# Side-chain replacements in a nanobody against a CheW-like protein

The target is a bacterial CheW-like domain-containing protein.

Target sequence: MDIFIFEAAGHNLAIEAKYVYRIADSVNIVPVPLMPSCYEGLLYYRGDLFDVIDMGRLMERDASLLHDDPVIILLKWDIGKLGLIPDRIVGMKWVEHDGASGTVIGQEGDAAKLMTPDDIWHKLTGLAYGT

Starting nanobody, numbered sequentially along the chain: QVQLQESGGGLVQAGGSLRLSCAASGFLFSILTYGWYRQAPGKEREFVAWIKWDGSTDYADSVKGRFTISRDNAKNTVYLQMNSLKPEDTAVYYCARGLNPRDWDDDYWGQGTQVTVSS

Computed backbone of the complex, before any changes:
């Protein structure tokens, strides 16, 4: 499977490339009050509405890395749409398919944790609802 | 919105060759997949070739053995070498980009370059 790798709060994270819809830059995010600190706001992109989150602050509540002119990884899957702001984009890789969420992919200092869009969504809703 | 620039089209006789170029901008070139499509008058845009970020390629059956797609990461440029051209290859040729083959970002289609092959 092809995986998309990015860094957030000092961790390498991987998402299956089939979930990555677009990488956007130079976009306007509309802030939403009373959301967790990782929630950046709403983005309209080509007729779709995306919830945009800072992945560094999602992974580490104390993370304070500023993003000048951020890129946004737009995810689209069966039931959801998310925009992810990484600390940086690492690259693309092909890996032998074993598919399990939470699996560490790669070795040494290049290891990345495989996540699904649903894993990210559940982490976000856990912060928003205190669950 | 146009962020890809095609060039290298022109008039050529059957059996001739042309090399098309697609100049890309931005820091994402090395992680993207690029494709070439063509559209003849009154027809739907059709697939010609793609090249992935890892250098793997695919071609339409109608161009296999005659066309070669390549990329130069140092110049952020994708090429289509077209050999043994036929009148049927006459079309406007478009460059496309995306993360996955055949799932192209519709905001990033170029203006196209005309290729005309005379008999």
């Amino acid at each position: 499977m092809d995986i998309f790798i990015f860094e957030a709060a000092g961790h390498n994270l991987a998402i299956e490339a089939k979930y990555v819809y677009r990488i956007a830059d130079s976009v306007n995010i509309v802030p939403v009050p009373l959301m967790p600190s990782c929630y950046e706001g709403l983005l309209y992109y080509r007729g779709d509405l995306f919830d945009v989150i800072d992945m560094g602050r999602l992974m580490e509540r104390d993370a304070s890395l500023l993003h000048d002119d951020p890129v946004i990884i737009l995810l689209k899957w069966d039931i959801g749409k998310l925009g992810l702001i990484p600390d940086r984009i690492v690259g693309m890789k092909w890996v032998e398919h074993d598919g399990a969420s939470g699996t560490v992919i790669g070795q040494e200092g290049d290891a990345a944790k495989l996540m699904t869009p649903d894993d990210i969504w559940h982490k976000l809703t856990g912060l928003a609802y205190g669950t | 919105q146009v962020q890809l620039q095609e060039s290298g089209g022109g008039l050529v006789q059957a059996g001739g060759s042309l090399r098309l170029s697609c100049a890309a901008s931005g820091f994402l070139f090395s992680i993207l997949t690029y494709g070439w499509y063509r559209q003849a008058p009154g027809k739907e845009r059709e697939f010609v070739a793609w090249i992935k970020w890892d250098g793997s390629t695919d071609y339409a059956d109608s161009v296999k053995g005659r066309f070669t797609i390549s990329r130069d990461n140092a110049k952020n440029t994708v090429y289509l070498q077209m050999n043994s051209l036929k009148p049927e290859d006459t079309a406007v040729y478009y460059c496309a980009r995306g993360l996955n083959p055949r799932d192209w970002d519709d905001d990033y289609w170029g203006q196209g370059t005309q290729v005309t092959v005379s008999s």

All structures and outcomes here are predicted, and none comes from measurement.

## L99H

In the starting binder, our first baseline, L99 of CDR3 rests against target V20 and I23. Consider L99H, which is predicted to worsen binding. The mutant cannot be placed reliably on the target, but polar histidine plausibly suits these aliphatic partners less than leucine does.

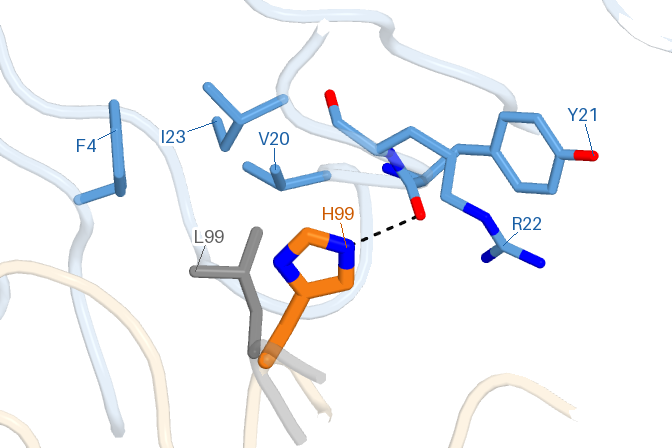
L99H, with the old side chain gray, the new one orange, and target F4 and V20 to I23 blue. Here and below, any dashes link polar atoms that lie close in one sampled model; the description keeps to bonds found in a majority of the models.

## I31Y+D105Q

Binder I31 in CDR1 contacts target F4, G91 and M92, while D105 in CDR3 forms a salt bridge with target R22. The I31Y+D105Q variant is modelled to engage less strongly than the baseline. Its position is uncertain, and added bulk, lost charge or both could be responsible.

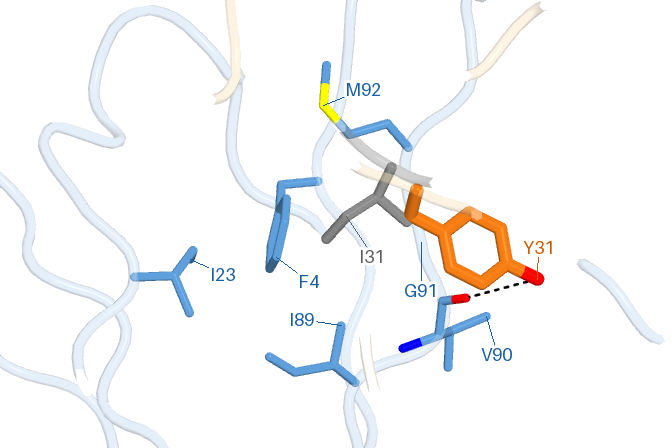
I31Y among target F4, I23, G91 and M92.

## W104Q

W104 in CDR3 is linked to target R22 by a backbone hydrogen bond. For W104Q, the model expects binding to fall. No dependable structure emerges, and the original contact does not clearly explain the preference for tryptophan.

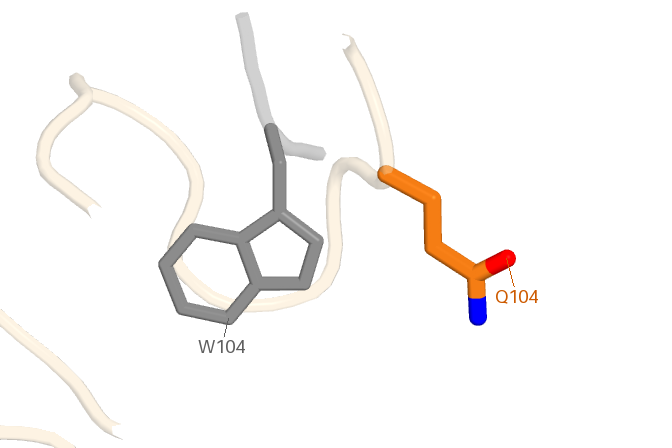
W104Q, with no target residue near enough to draw.

## W53G

W53 in CDR2 lies against target strand residues D2, M92, K93 and W94. If W53G is made, the binder is predicted to bind worse. The new contacts are unresolved, but glycine has no side chain and presumably leaves this surface uncovered.

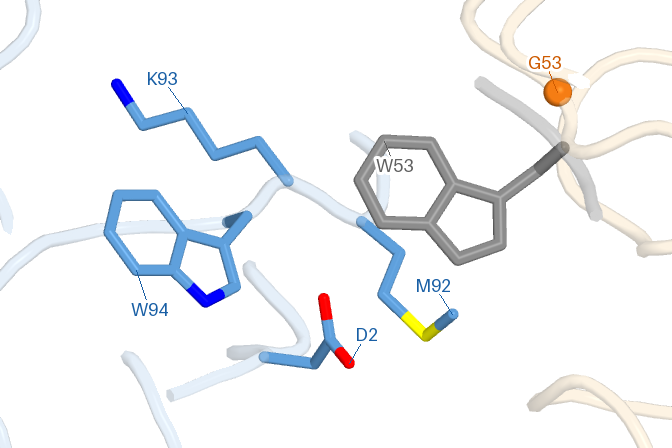
W53G beside target D2, M92, K93 and W94.

## F27Y+W53Y

F27 in CDR1 touches target V71, and binder W53 covers target D2 and M92 to W94. When the binder is modified through F27Y+W53Y, its predicted affinity rises. This mutant becomes the baseline.

Y27 keeps the V71 contact. Y53 packs against target D2, M92 and K93, and hydrogen bonds to D2 and the backbone of K93 and W94. Binder L99 also reaches target F4. Tyrosine may suit position 53 by combining a ring with a hydroxyl, although neither replacement is tested alone.

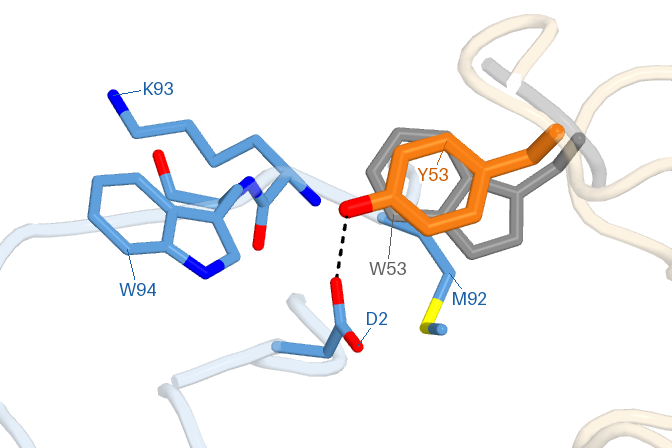
W53Y beside target D2, M92, K93 and W94.

## Y27F+D105T

In this baseline, binder Y27 leans on target V71, and D105 on target R22. If Y27F+D105T is made, predicted binding is far poorer. Without a trustworthy structure, the loss of the hydroxyl cannot be weighed against the loss of the carboxylate.

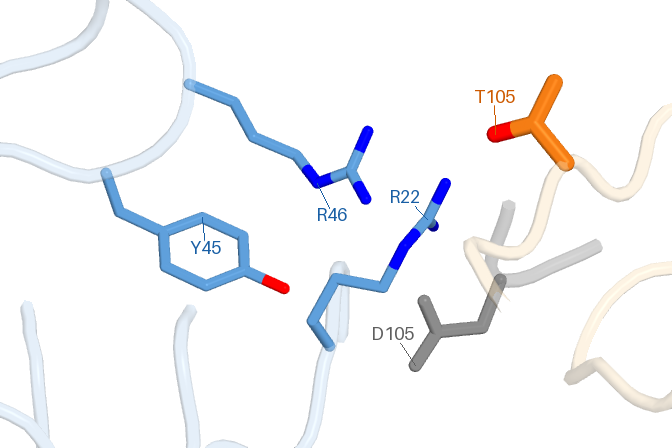
D105T, overlaid on the earlier design's pose, with target R22, Y45 and R46.

## I31L

Binder I31 still sits against target F4, G91 and M92. Consider I31L, which is expected to weaken binding. Its contacts are uncertain, but leucine matches isoleucine in size and differs in branching, so shape probably matters here as well as hydrophobicity.

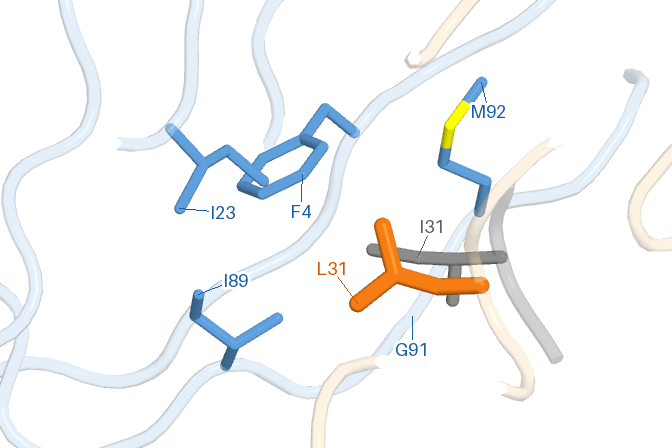
I31L among target F4, I23, I89, G91 and M92.

## L32Y

L32 in CDR1 has no lasting contact with the target. The L32Y variant is predicted to engage more strongly than the baseline, and it is carried forward.

Y32 only grazes target I23. Elsewhere, binder L28 gains target I89, L99 exchanges target F4 for R22, and W104 loses its backbone hydrogen bond to R22. The benefit may therefore be indirect, arising from how the loops settle.

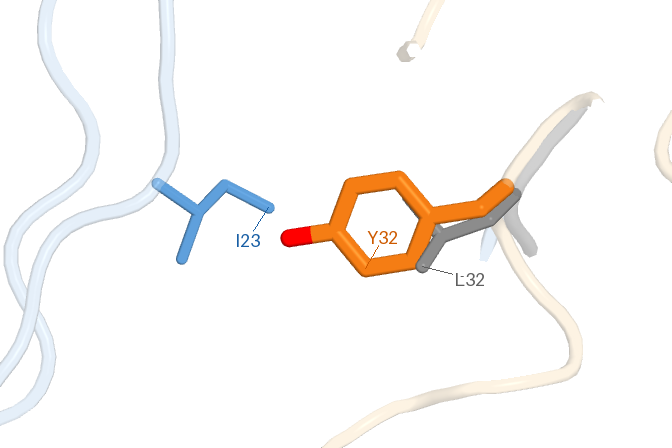
L32Y near target I23.

## L28Y+I31W

L28 in CDR1 now contacts target I23 and I89, while I31 contacts target G91 and M92. For L28Y+I31W, the model expects binding to fall sharply. It finds no convincing arrangement, perhaps because large rings crowd a surface that accommodates smaller aliphatic groups.

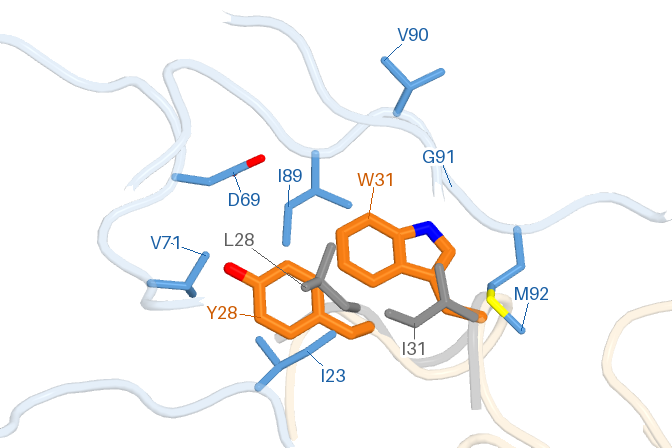
L28Y+I31W with target I23, V71, I89, G91 and M92.

## N100H

N100 in CDR3 lightly brushes target A17 and V20. If N100H is made, the binder is expected to bind better, so H100 joins the baseline. The histidine packs against A17, a helix residue, and hydrogen bonds to the backbone of A17 and V20. Its ring seems to reach polar groups that asparagine leaves unused.

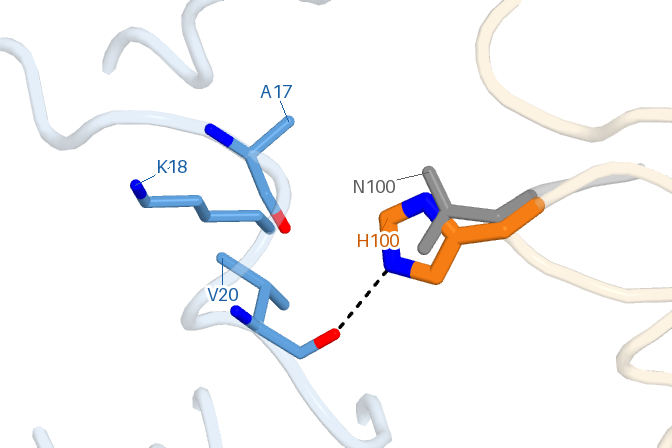
N100H beside target A17, K18 and V20.

## I31Q

Binder I31 rests on target G91 and M92. When the binder is modified through I31Q, its computed affinity falls steeply. Q31 still touches G91 and hydrogen bonds to the M92 backbone, but binder Y53 loses its bond to the backbone of target K93. The new polar contact apparently cannot repay that loss and the reduced nonpolar packing.

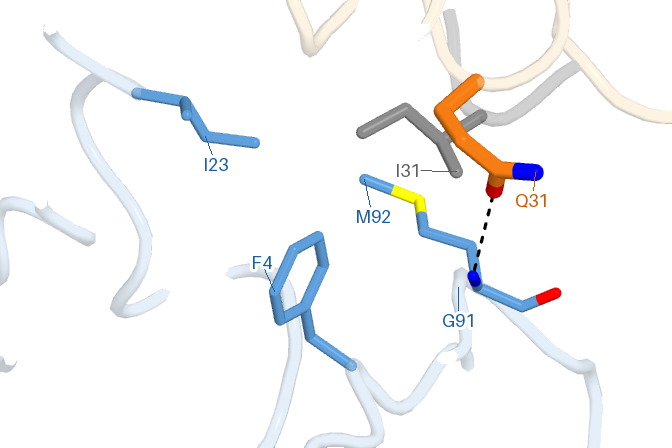
I31Q among target F4, I23, G91 and M92.

## D105W

Binder D105 now lies against target R22 and forms salt bridges with both R22 and R46. If D105W is made, binding is expected to be poorer. W105 packs against target Y21 and R22, which seems too little compensation for the lost charge pairing.

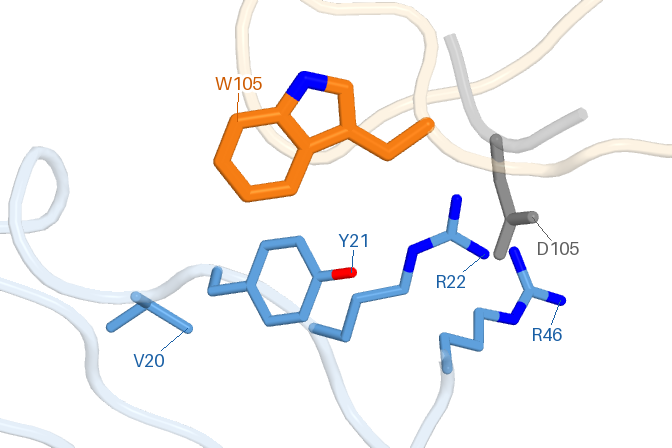
D105W with target V20, Y21, R22 and R46.

## D105F

A smaller aromatic residue replaces the same aspartate between target R22 and R46. Consider D105F, which is predicted to reduce binding. F105 keeps contact with R22 but cannot form salt bridges. Together, the two aromatic mutants suggest that this position favors negative charge over extra surface.

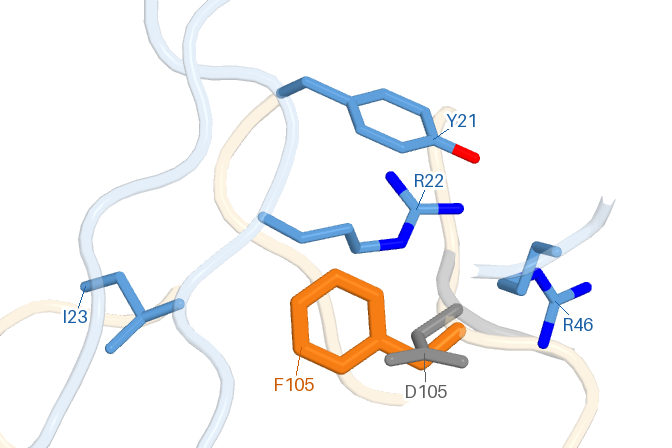
D105F with target Y21, R22, I23 and R46.

## Y27I+Y53K

Binder Y27 touches target V71, while Y53 packs and hydrogen bonds along target D2 and M92 to W94. The Y27I+Y53K variant is modelled to engage far less strongly than the baseline. Its placement is unreliable. Losing either ring could matter, as could bringing a positive charge near target K93.

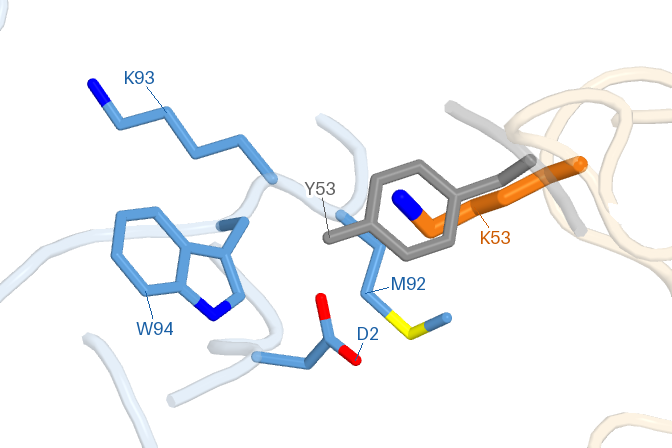
Y53K beside target D2, M92, K93 and W94.

## D103W

D103 in CDR3 forms a salt bridge with target R22. For D103W, the model expects a large fall in binding.

W103 contacts target Y21 and K76 and hydrogen bonds to the backbone of target K18. Binder H100 gains contact with K18 but loses its bond to the target A17 backbone, and binder D107 pairs with R22. The lost salt bridge and disturbed histidine probably outweigh these additions.

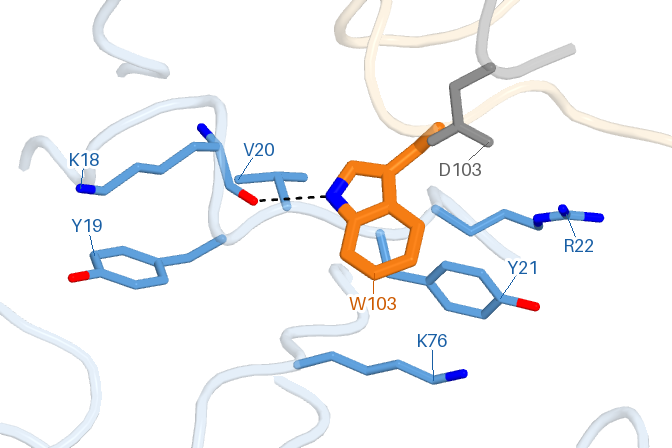
D103W with target K18, Y21, R22 and K76.

## D105G+D107W

Binder D105 pairs with target R22 and R46, and its CDR3 neighbor D107 also pairs with R46. If D105G+D107W is made, the binder is predicted to bind worse. Neither new residue holds a contact, although binder D106 gains a backbone hydrogen bond to R22. Removing acidic partners from the arginines is the likely cost.

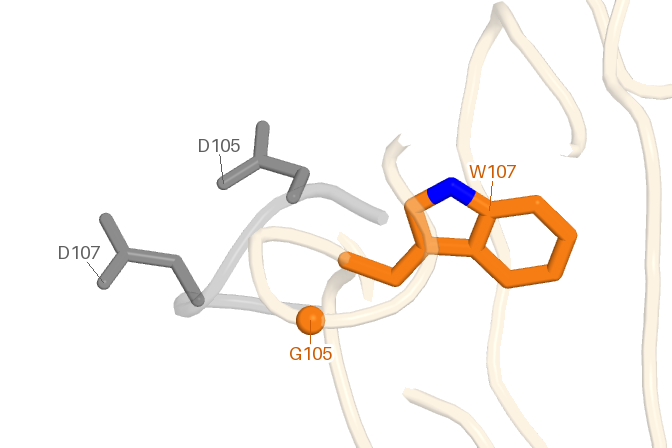
D105G+D107W, with the old binder overlaid on the new pose and no target residue near enough to draw.

## L28G

Binder L28 sits against target I23 and I89. When the binder is modified through L28G, its predicted affinity falls. G28 makes no persistent contact, and although binder Y27 now reaches I89, it apparently cannot make up for leucine's hydrophobic packing.

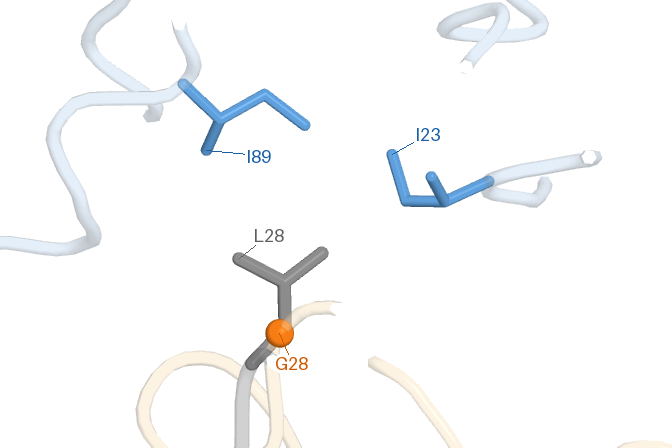
L28G beside target I23 and I89.

## H100N+D107I

Binder H100 hydrogen bonds to the backbone of target A17 and V20, and D107 pairs with target R46. If H100N+D107I is made, binding is expected to be much poorer.

N100 only skims target K18, and I107 has no stable partner. Binder D106 gains packing and a salt bridge with target R22, while D105 stops packing there. Undoing the favorable N100H probably contributes, but the share due to D107I is unknown.

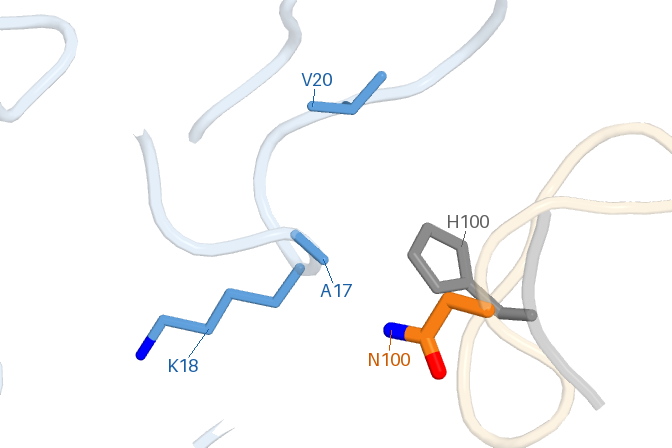
H100N beside target A17, K18 and V20.

## The resulting design and the target's preferences

The best design of the series carries F27Y+L32Y+W53Y+N100H. It is predicted to bind far better than the start, and its modelled interface is moderately confident.

Final sequence: QVQLQESGGGLVQAGGSLRLSCAASGYLFSIYTYGWYRQAPGKEREFVAWIKYDGSTDYADSVKGRFTISRDNAKNTVYLQMNSLKPEDTAVYYCARGLHPRDWDDDYWGQGTQVTVSS

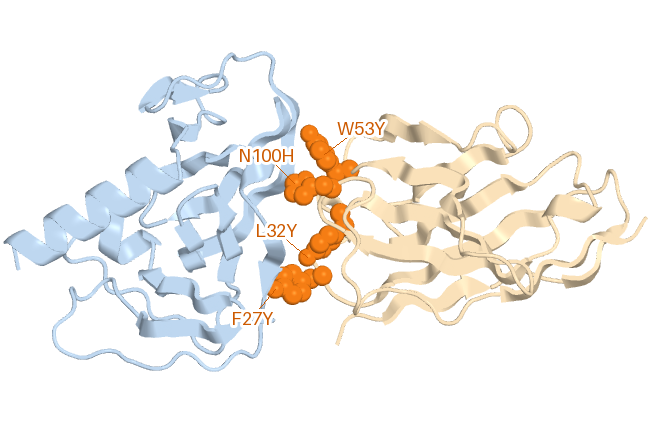
The whole final complex, with the target pale blue, the binder pale orange and side chains that differ from the start as orange spheres.

In CDR1, the predictions favor aliphatic side chains against the target's strands: leucine at 28 for target I23 and I89, and isoleucine at 31 for target G91 and M92. They also favor tyrosine at 32, despite its scant contact. Tyrosines at 27 and 53 are favored as a pair, the first on target V71 and the second hydrogen bonding to target D2 and the K93 and W94 backbone. Binder K52 pairs with D2 and binder D54 places a like charge near it, but neither is varied.

In CDR3, the predictions favor leucine at 99 against target V20 and I23, histidine at 100 for the target backbone at A17 and V20, and tryptophan at 104 for reasons that remain unclear. Aspartates at 103, 105 and 107 complement target R22 and R46, though 107 is never tested alone.

The predictions argue against glycine at 28 or 53, polar replacements at 31 or 99, even a change of branching at 31, and trading the salt bridges of CDR3 for aromatic bulk.